Biochemist: The target is an antibiotic biosynthesis monooxygenase from Actinomycetes: MSAKIIQYRTRREAAAENRRLVEAVLREAAQVADIQYAAFQQDDGVTFVHIVSQGSAQLTGLASFAEFQRDFDSRVEPGSRTTTTVDVLGLAVAPTPAAAPGA

The starting minibinder is: MSEKMKEIIIAIAKSIIEAREKGEDAEEVYKKVLEEYLENGEITESQLFQLDLPEDEIIELAEKIIKEREKQ

Structure prediction before any mutation:
């Protein structure tokens, strides 16, 4: 199963807002079954890394993702985005509470 | 989703499939096509989140769009 690792830099003055928006996406995504999404901010404070190992289309349909996208072009340093394709070996996480109990 | 975005999704999926059939590096072709759309101003950095998906996901999305058009 393939996934994308997405990396980009924001303008320094936009980093705090970008972080806030990413954190909102993470909170909403945690409530949706079958989304596997991790996000990171590097020590420089402006570089962000997103890993979506499952449910990319579902993730981009979330209301919080629409908020994240609205002004993304004004936050990002143009041309800073890179994408790496990887195989997903697996994830070691606790089950999400959004999953319905088995019948 | 706009009609232009749907056309771009279909075109990307075709490029990936053609690269696979020719034995070319489909991921590299995919990246090049996205870069061209971005440089030409046809897409934005924000729209890459919907377009720069795993290959099988963008192909599946294109197939859904084509099927929906056939139901008209």
């Amino acid at each position: 199963m393939s996934a994308k690792i997405i990396q980009y830099r924001t303008r320094r003055e936009a980093a705090a807002e970008n972080r806030r928006l990413v954190e909102a996406v993470l909170r909403e995504a945690a409530q949706v079954a079958d989304i596997q999404y991790a996000a990171f901010q590097q020590d420089d404070g402006v570089t962000f890394v997103h890993i979506v190992s499952q449910g990319s289309a579902q993730l981009t349909g979330l209301a919080s993702f629409a908020e994240f996208q609205r002004d993304f072009d004004s936050r990002v340093e143009p041309g800073s985005r890179t994408t790496t394709t990887v195989d997903v070996l697996g994830l070691a996480v606790a089950p999400t509470p959004a999953a319905a109990p088995g019948a | 989703m706009s009609e232009k975005m749907k056309e771009i999704i279909i075109a990307i999926a075709k490029s990936i499939i053609e690269a696979r059939e020719k034995g070319e590096d489909a991921e590299e072709v995919y990246k090049k096509v996205l870069e061209e759309y971005l440089e030409n101003g046809e897409i934005t950095e924000s729209q890459l989140f919907q377009l720069d998906l795993p290959e099988d996901e963008i192909i599946e999305l294109a197939e859904k769009i084509i099927k929906e058009r056939e139901k008209q």

Structural biologist: All structures and binding effects here are computed predictions, not measurements.

Biochemist: Is the L48I mutant an improvement over the start, our reference?

Structural biologist: No, it's predicted to be on par, so Leu48 stays. In the binder's third helix, either isomer rests against the target's Arg81, apparently doing the same job.

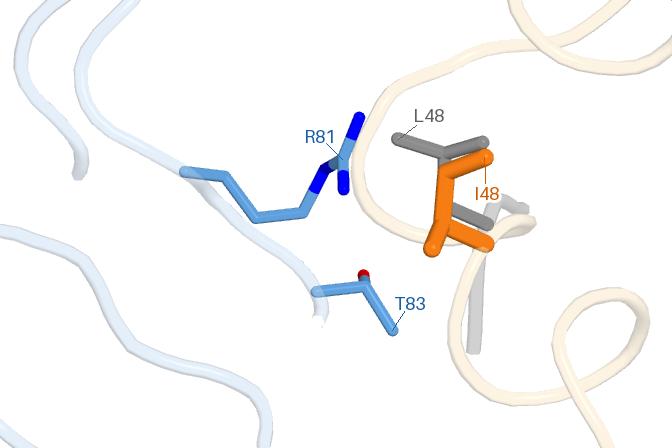
L48I beside target Arg81 and Thr83, with the old side chain gray, the new orange and target residues blue. These views use one predicted model apiece and draw its polar contacts as dashes; the text goes by what most predictions agree on, which may be fewer bonds.

Biochemist: Would Y30R with Q50R be worth keeping?

Structural biologist: No, predicted binding declines. Tyr30, in the binder's second helix, grazes target Lys4, while Gln50 hydrogen-bonds to target Gln69. The mutant cannot be placed reliably, and neither mutation can be blamed alone.

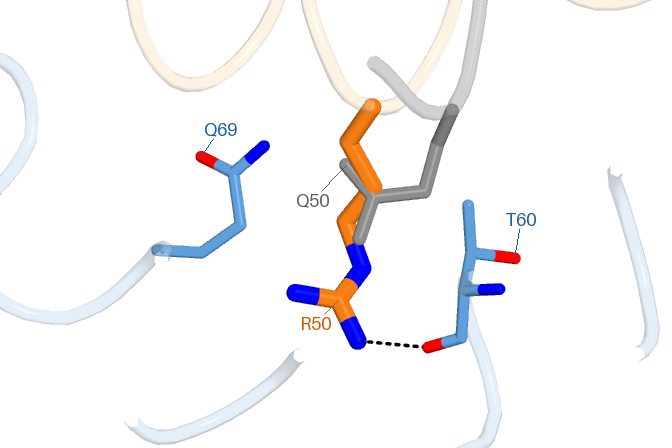
Q50R with target Thr60 and Gln69.

Biochemist: What does P54S do to complex formation?

Structural biologist: It's predicted to disfavour it. Pro54, in the third helix, lies against target Ser2 and Lys4. Serine may offer too little nonpolar surface, though there is no dependable model of its contacts.

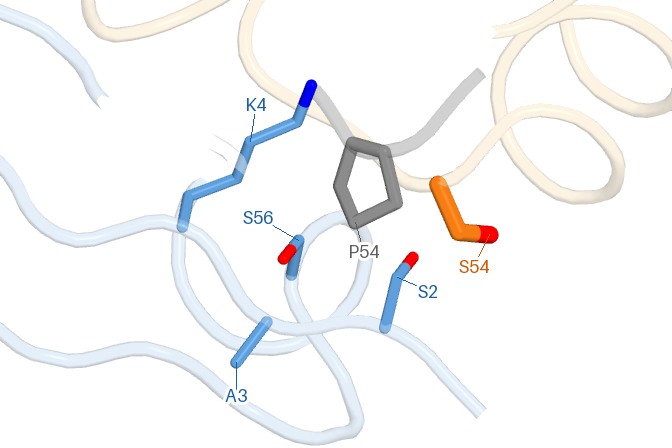
P54S with target Ser2, Ala3, Lys4 and Ser56.

Biochemist: Is F49Q beneficial, detrimental or neutral?

Structural biologist: Strongly detrimental, by prediction. Phe49 reaches from the third helix into a hydrophobic patch of target Ile6, Phe65, Phe68 and Phe72. Polar glutamine presumably suits that patch poorly, and no convincing complex emerges.

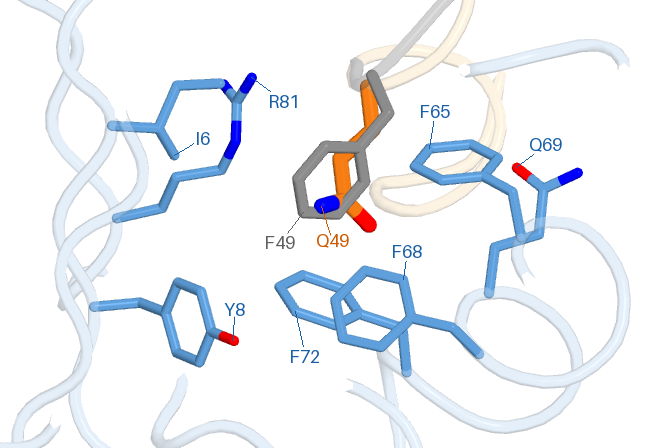
F49Q with target Ile6, Phe65, Phe68 and Phe72.

Biochemist: Does E45F enhance binding?

Structural biologist: No, it sharply reduces predicted binding. Glu45, opening the third helix, hydrogen-bonds through its backbone to target Asp73 and through its side chain to the backbone of target Gly79. A phenyl ring cannot make the latter bond, which may matter, but the mutant's placement is uncertain.

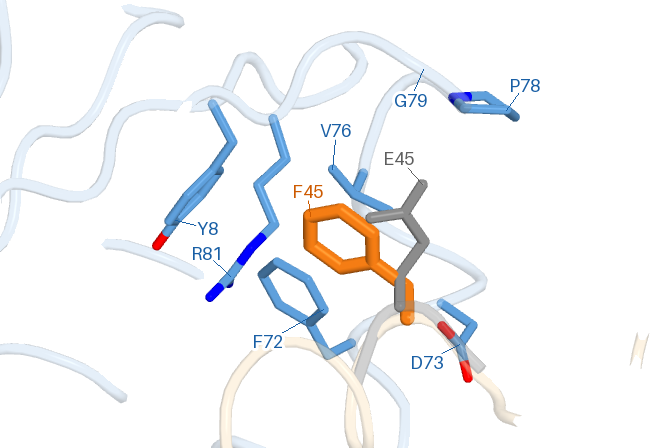
E45F laid onto the earlier design's pose, with target Phe72, Asp73, Gly79 and Arg81.

Biochemist: Is L53G an improvement over the reference?

Structural biologist: No, it's a predicted step backward, with no clear binding arrangement. Leu53 only brushes target Lys4 and Ser56, so contacts explain little. Flexible glycine might destabilize the third helix here.

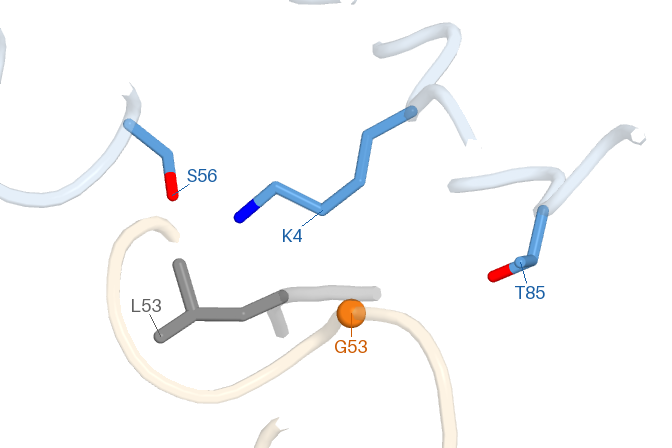
L53G with target Lys4, Ser56 and Thr85.

Biochemist: If S46W and P54Q were adopted, would they be worth keeping?

Structural biologist: No, computed binding declines. Ser46, early in the third helix, nestles against target Phe72 and hydrogen-bonds to target Gln69 and Asp73. Tryptophan might crowd that spot, or glutamine might poorly replace Pro54 against target Ser2 and Lys4. The effects can't be separated, and the complex is unresolved.

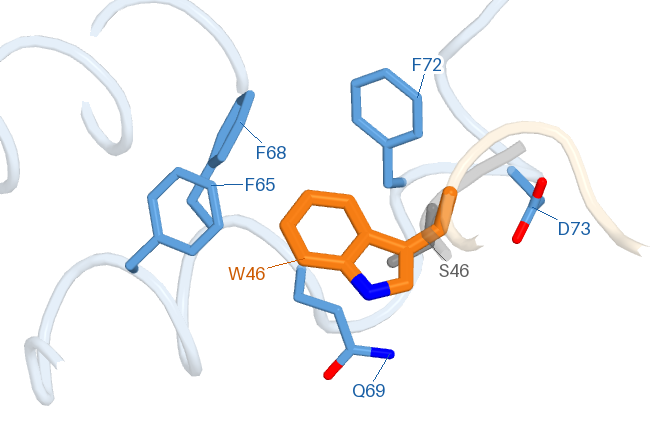
S46W with target Gln69, Phe72 and Asp73.

Biochemist: How does P54I affect complex formation?

Structural biologist: It's predicted to favour it, and this mutant becomes the reference. Ile54 gives up proline's contacts and only skims target Ala57 and Thr60, but the interface shifts. Binder Glu27 lets go of target Lys4 and Thr85, while binder Glu45 gains a salt bridge to target Arg81. Binder Phe49 and Leu53 reach target His50 and Ile6, respectively. The benefit probably comes from this reseating.

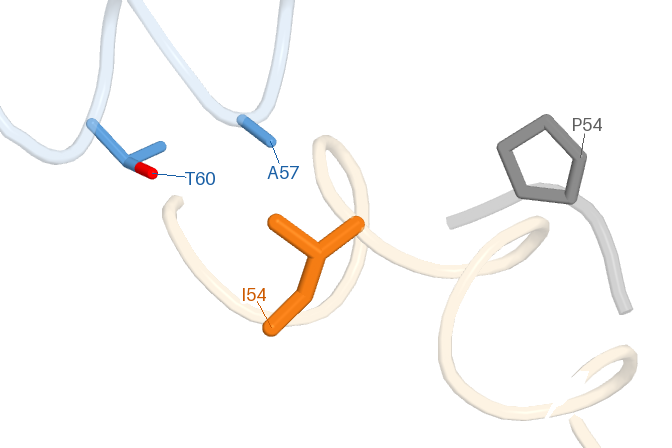
P54I with target Ala57 and Thr60, the old binder laid onto the new pose.

Biochemist: Choose a label for F49T: beneficial, detrimental or neutral.

Structural biologist: Detrimental, as modelled. Phe49 fits against target Ile6, His50, Phe65 and Phe68, whereas threonine scarcely reaches target Ile6, Phe72 and Arg81. It seems too short to fill the patch, despite contacts gained by its neighbours.

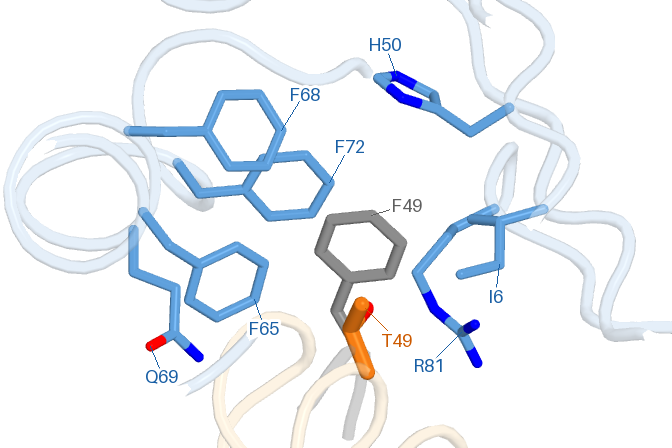
F49T with target Ile6, His50, Phe65, Phe68 and Phe72.

Biochemist: Does L53H enhance binding?

Structural biologist: No, predicted binding falls steeply. Leu53 now sits among target Ile6, Val52, Thr60 and Phe65, its backbone bonded to target Ser56. Histidine is probably too polar for this largely greasy site, though its own position can't be established.

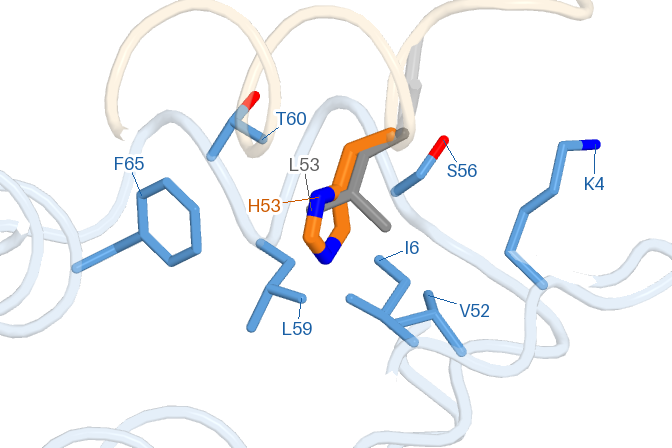
L53H with target Ile6, Val52, Ser56, Thr60 and Phe65.

Biochemist: Is S46A an improvement over the reference?

Structural biologist: Yes, a predicted improvement, so it joins P54I. The serine hydroxyl's bonds to target Gln69 disappear, but alanine packs against that residue and bonds to it through the backbone, keeping the contacts with target Phe72 and Asp73. A snug fit apparently matters more than the hydroxyl, and alanine also favours helices.

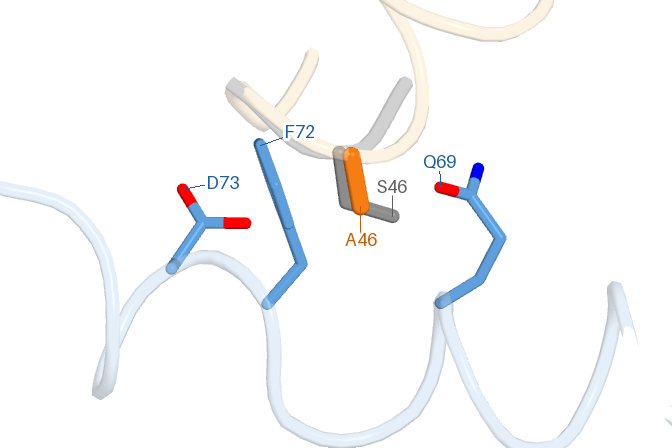
S46A with target Gln69, Phe72 and Asp73.

Biochemist: Would E45R be worth keeping?

Structural biologist: No, binding is expected to decline. Arginine retains the contacts with target Phe72, Asp73 and Val76 and adds target Pro78, but loses the salt bridge to target Arg81. Putting like charges together is the likely cost.

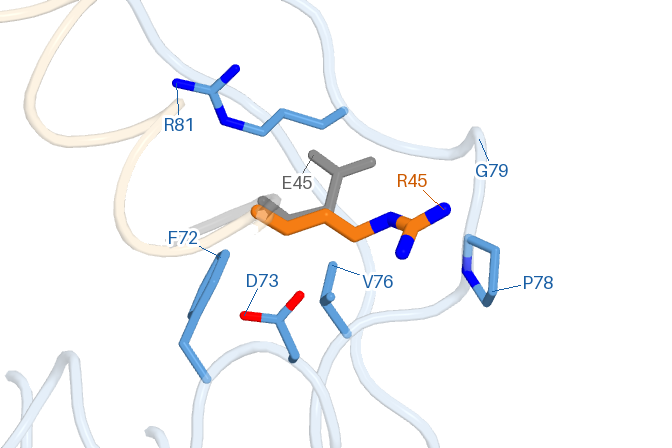
E45R with target Phe72, Asp73, Val76, Pro78 and Arg81.

Biochemist: Predict the effect of F49W on complex formation.

Structural biologist: It's predicted to be strongly disfavoured. Both rings touch target Ile6, Tyr8, His50, Phe65, Phe68 and Phe72, so those contacts don't explain it. The larger ring may displace the helix: binder Ala46 loses its bond to target Gln69, binder Leu53 trades target Ile6 for Lys4 and Ser56, and binder Glu55 stops packing against target Lys4.

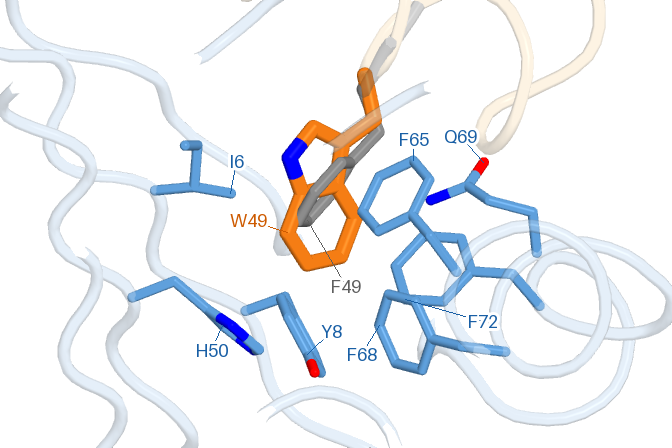
F49W with target Ile6, Tyr8, His50, Phe65, Phe68 and Phe72.

Biochemist: Is A46N beneficial, detrimental or neutral?

Structural biologist: Highly detrimental in the prediction. Asparagine bonds to the backbone of target Gln69 but loses alanine's packing and backbone bond with that residue. Binder Glu45 also stops packing against target Asp73 and Val76, suggesting there is little room here.

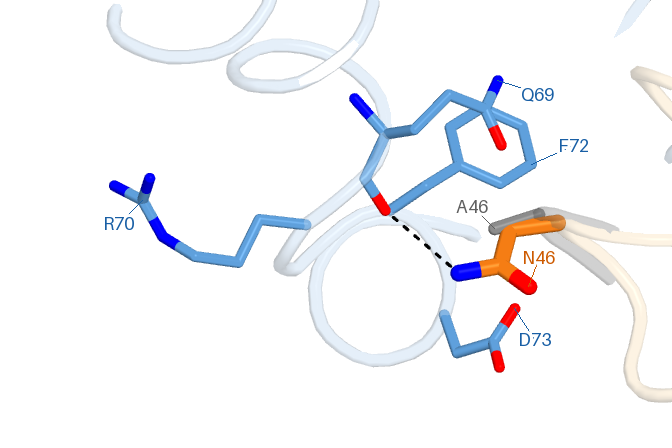
A46N with target Gln69, Arg70, Phe72 and Asp73.

Biochemist: Do Q50Y and D52S together enhance binding?

Structural biologist: Yes, they enhance predicted binding, and both enter the reference. Tyr50 leans on target Thr60, as glutamine does. Nearby on the third helix, Ser52 only grazes target Lys4 and Thr83, giving up aspartate's salt bridge to target Arg81 and hydrogen bond to Thr83. Binder Glu45, Leu53 and Ile54 gain packing against target Arg81, Ser56 and Ala57, respectively, while contacts with target Val76, Tyr8 and Ile6 are lost. That exchange offers no clear explanation, and neither mutation earns the credit alone.

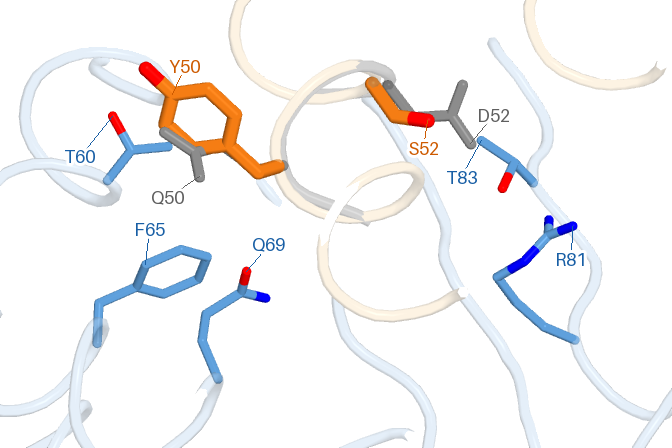
Q50Y and D52S with target Thr60, Phe65, Gln69, Arg81 and Thr83.

Biochemist: Is L53N an improvement over the reference?

Structural biologist: No, it's a predicted step backward. Asparagine keeps contact with target Ser56 and Thr60 and adds a backbone bond to target Ala57, but leaves target Val52 and Phe65. The bond seemingly cannot repay the lost hydrophobic packing.

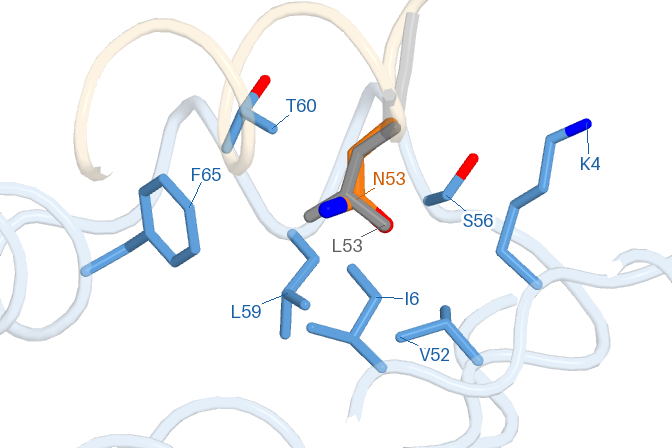
L53N with target Val52, Ser56, Thr60 and Phe65.

Biochemist: Which design is best overall?

Structural biologist: The one carrying S46A, Q50Y, D52S and P54I, with a confidently modelled interface and far better predicted binding than the start: MSEKMKEIIIAIAKSIIEAREKGEDAEEVYKKVLEEYLENGEITEAQLFYLSLIEDEIIELAEKIIKEREKQ

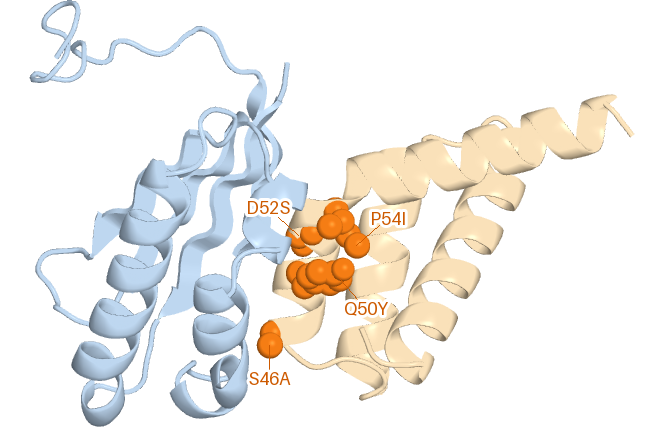
The final complex, target pale blue and binder pale orange, with side chains that differ from the start as orange spheres.

Biochemist: What does this target want from a binder?

Structural biologist: The predictions favour an interface carried by the third helix, with Phe49 in the target's aromatic patch and Leu53 against target Val52 and Phe65. They prefer a small alanine at 46, glutamate at 45 opposite target Arg81, and isoleucine at 54. Tyr50 and Ser52 are supported only as a pair. Position 48 accepts leucine or isoleucine, and Glu55 forms a salt bridge with target Lys4, though no mutant tests it.

They discourage smaller polar residues or tryptophan at 49, glycine or polar residues at 53, arginine or phenylalanine at 45, serine at 54, and probably extra bulk at 46.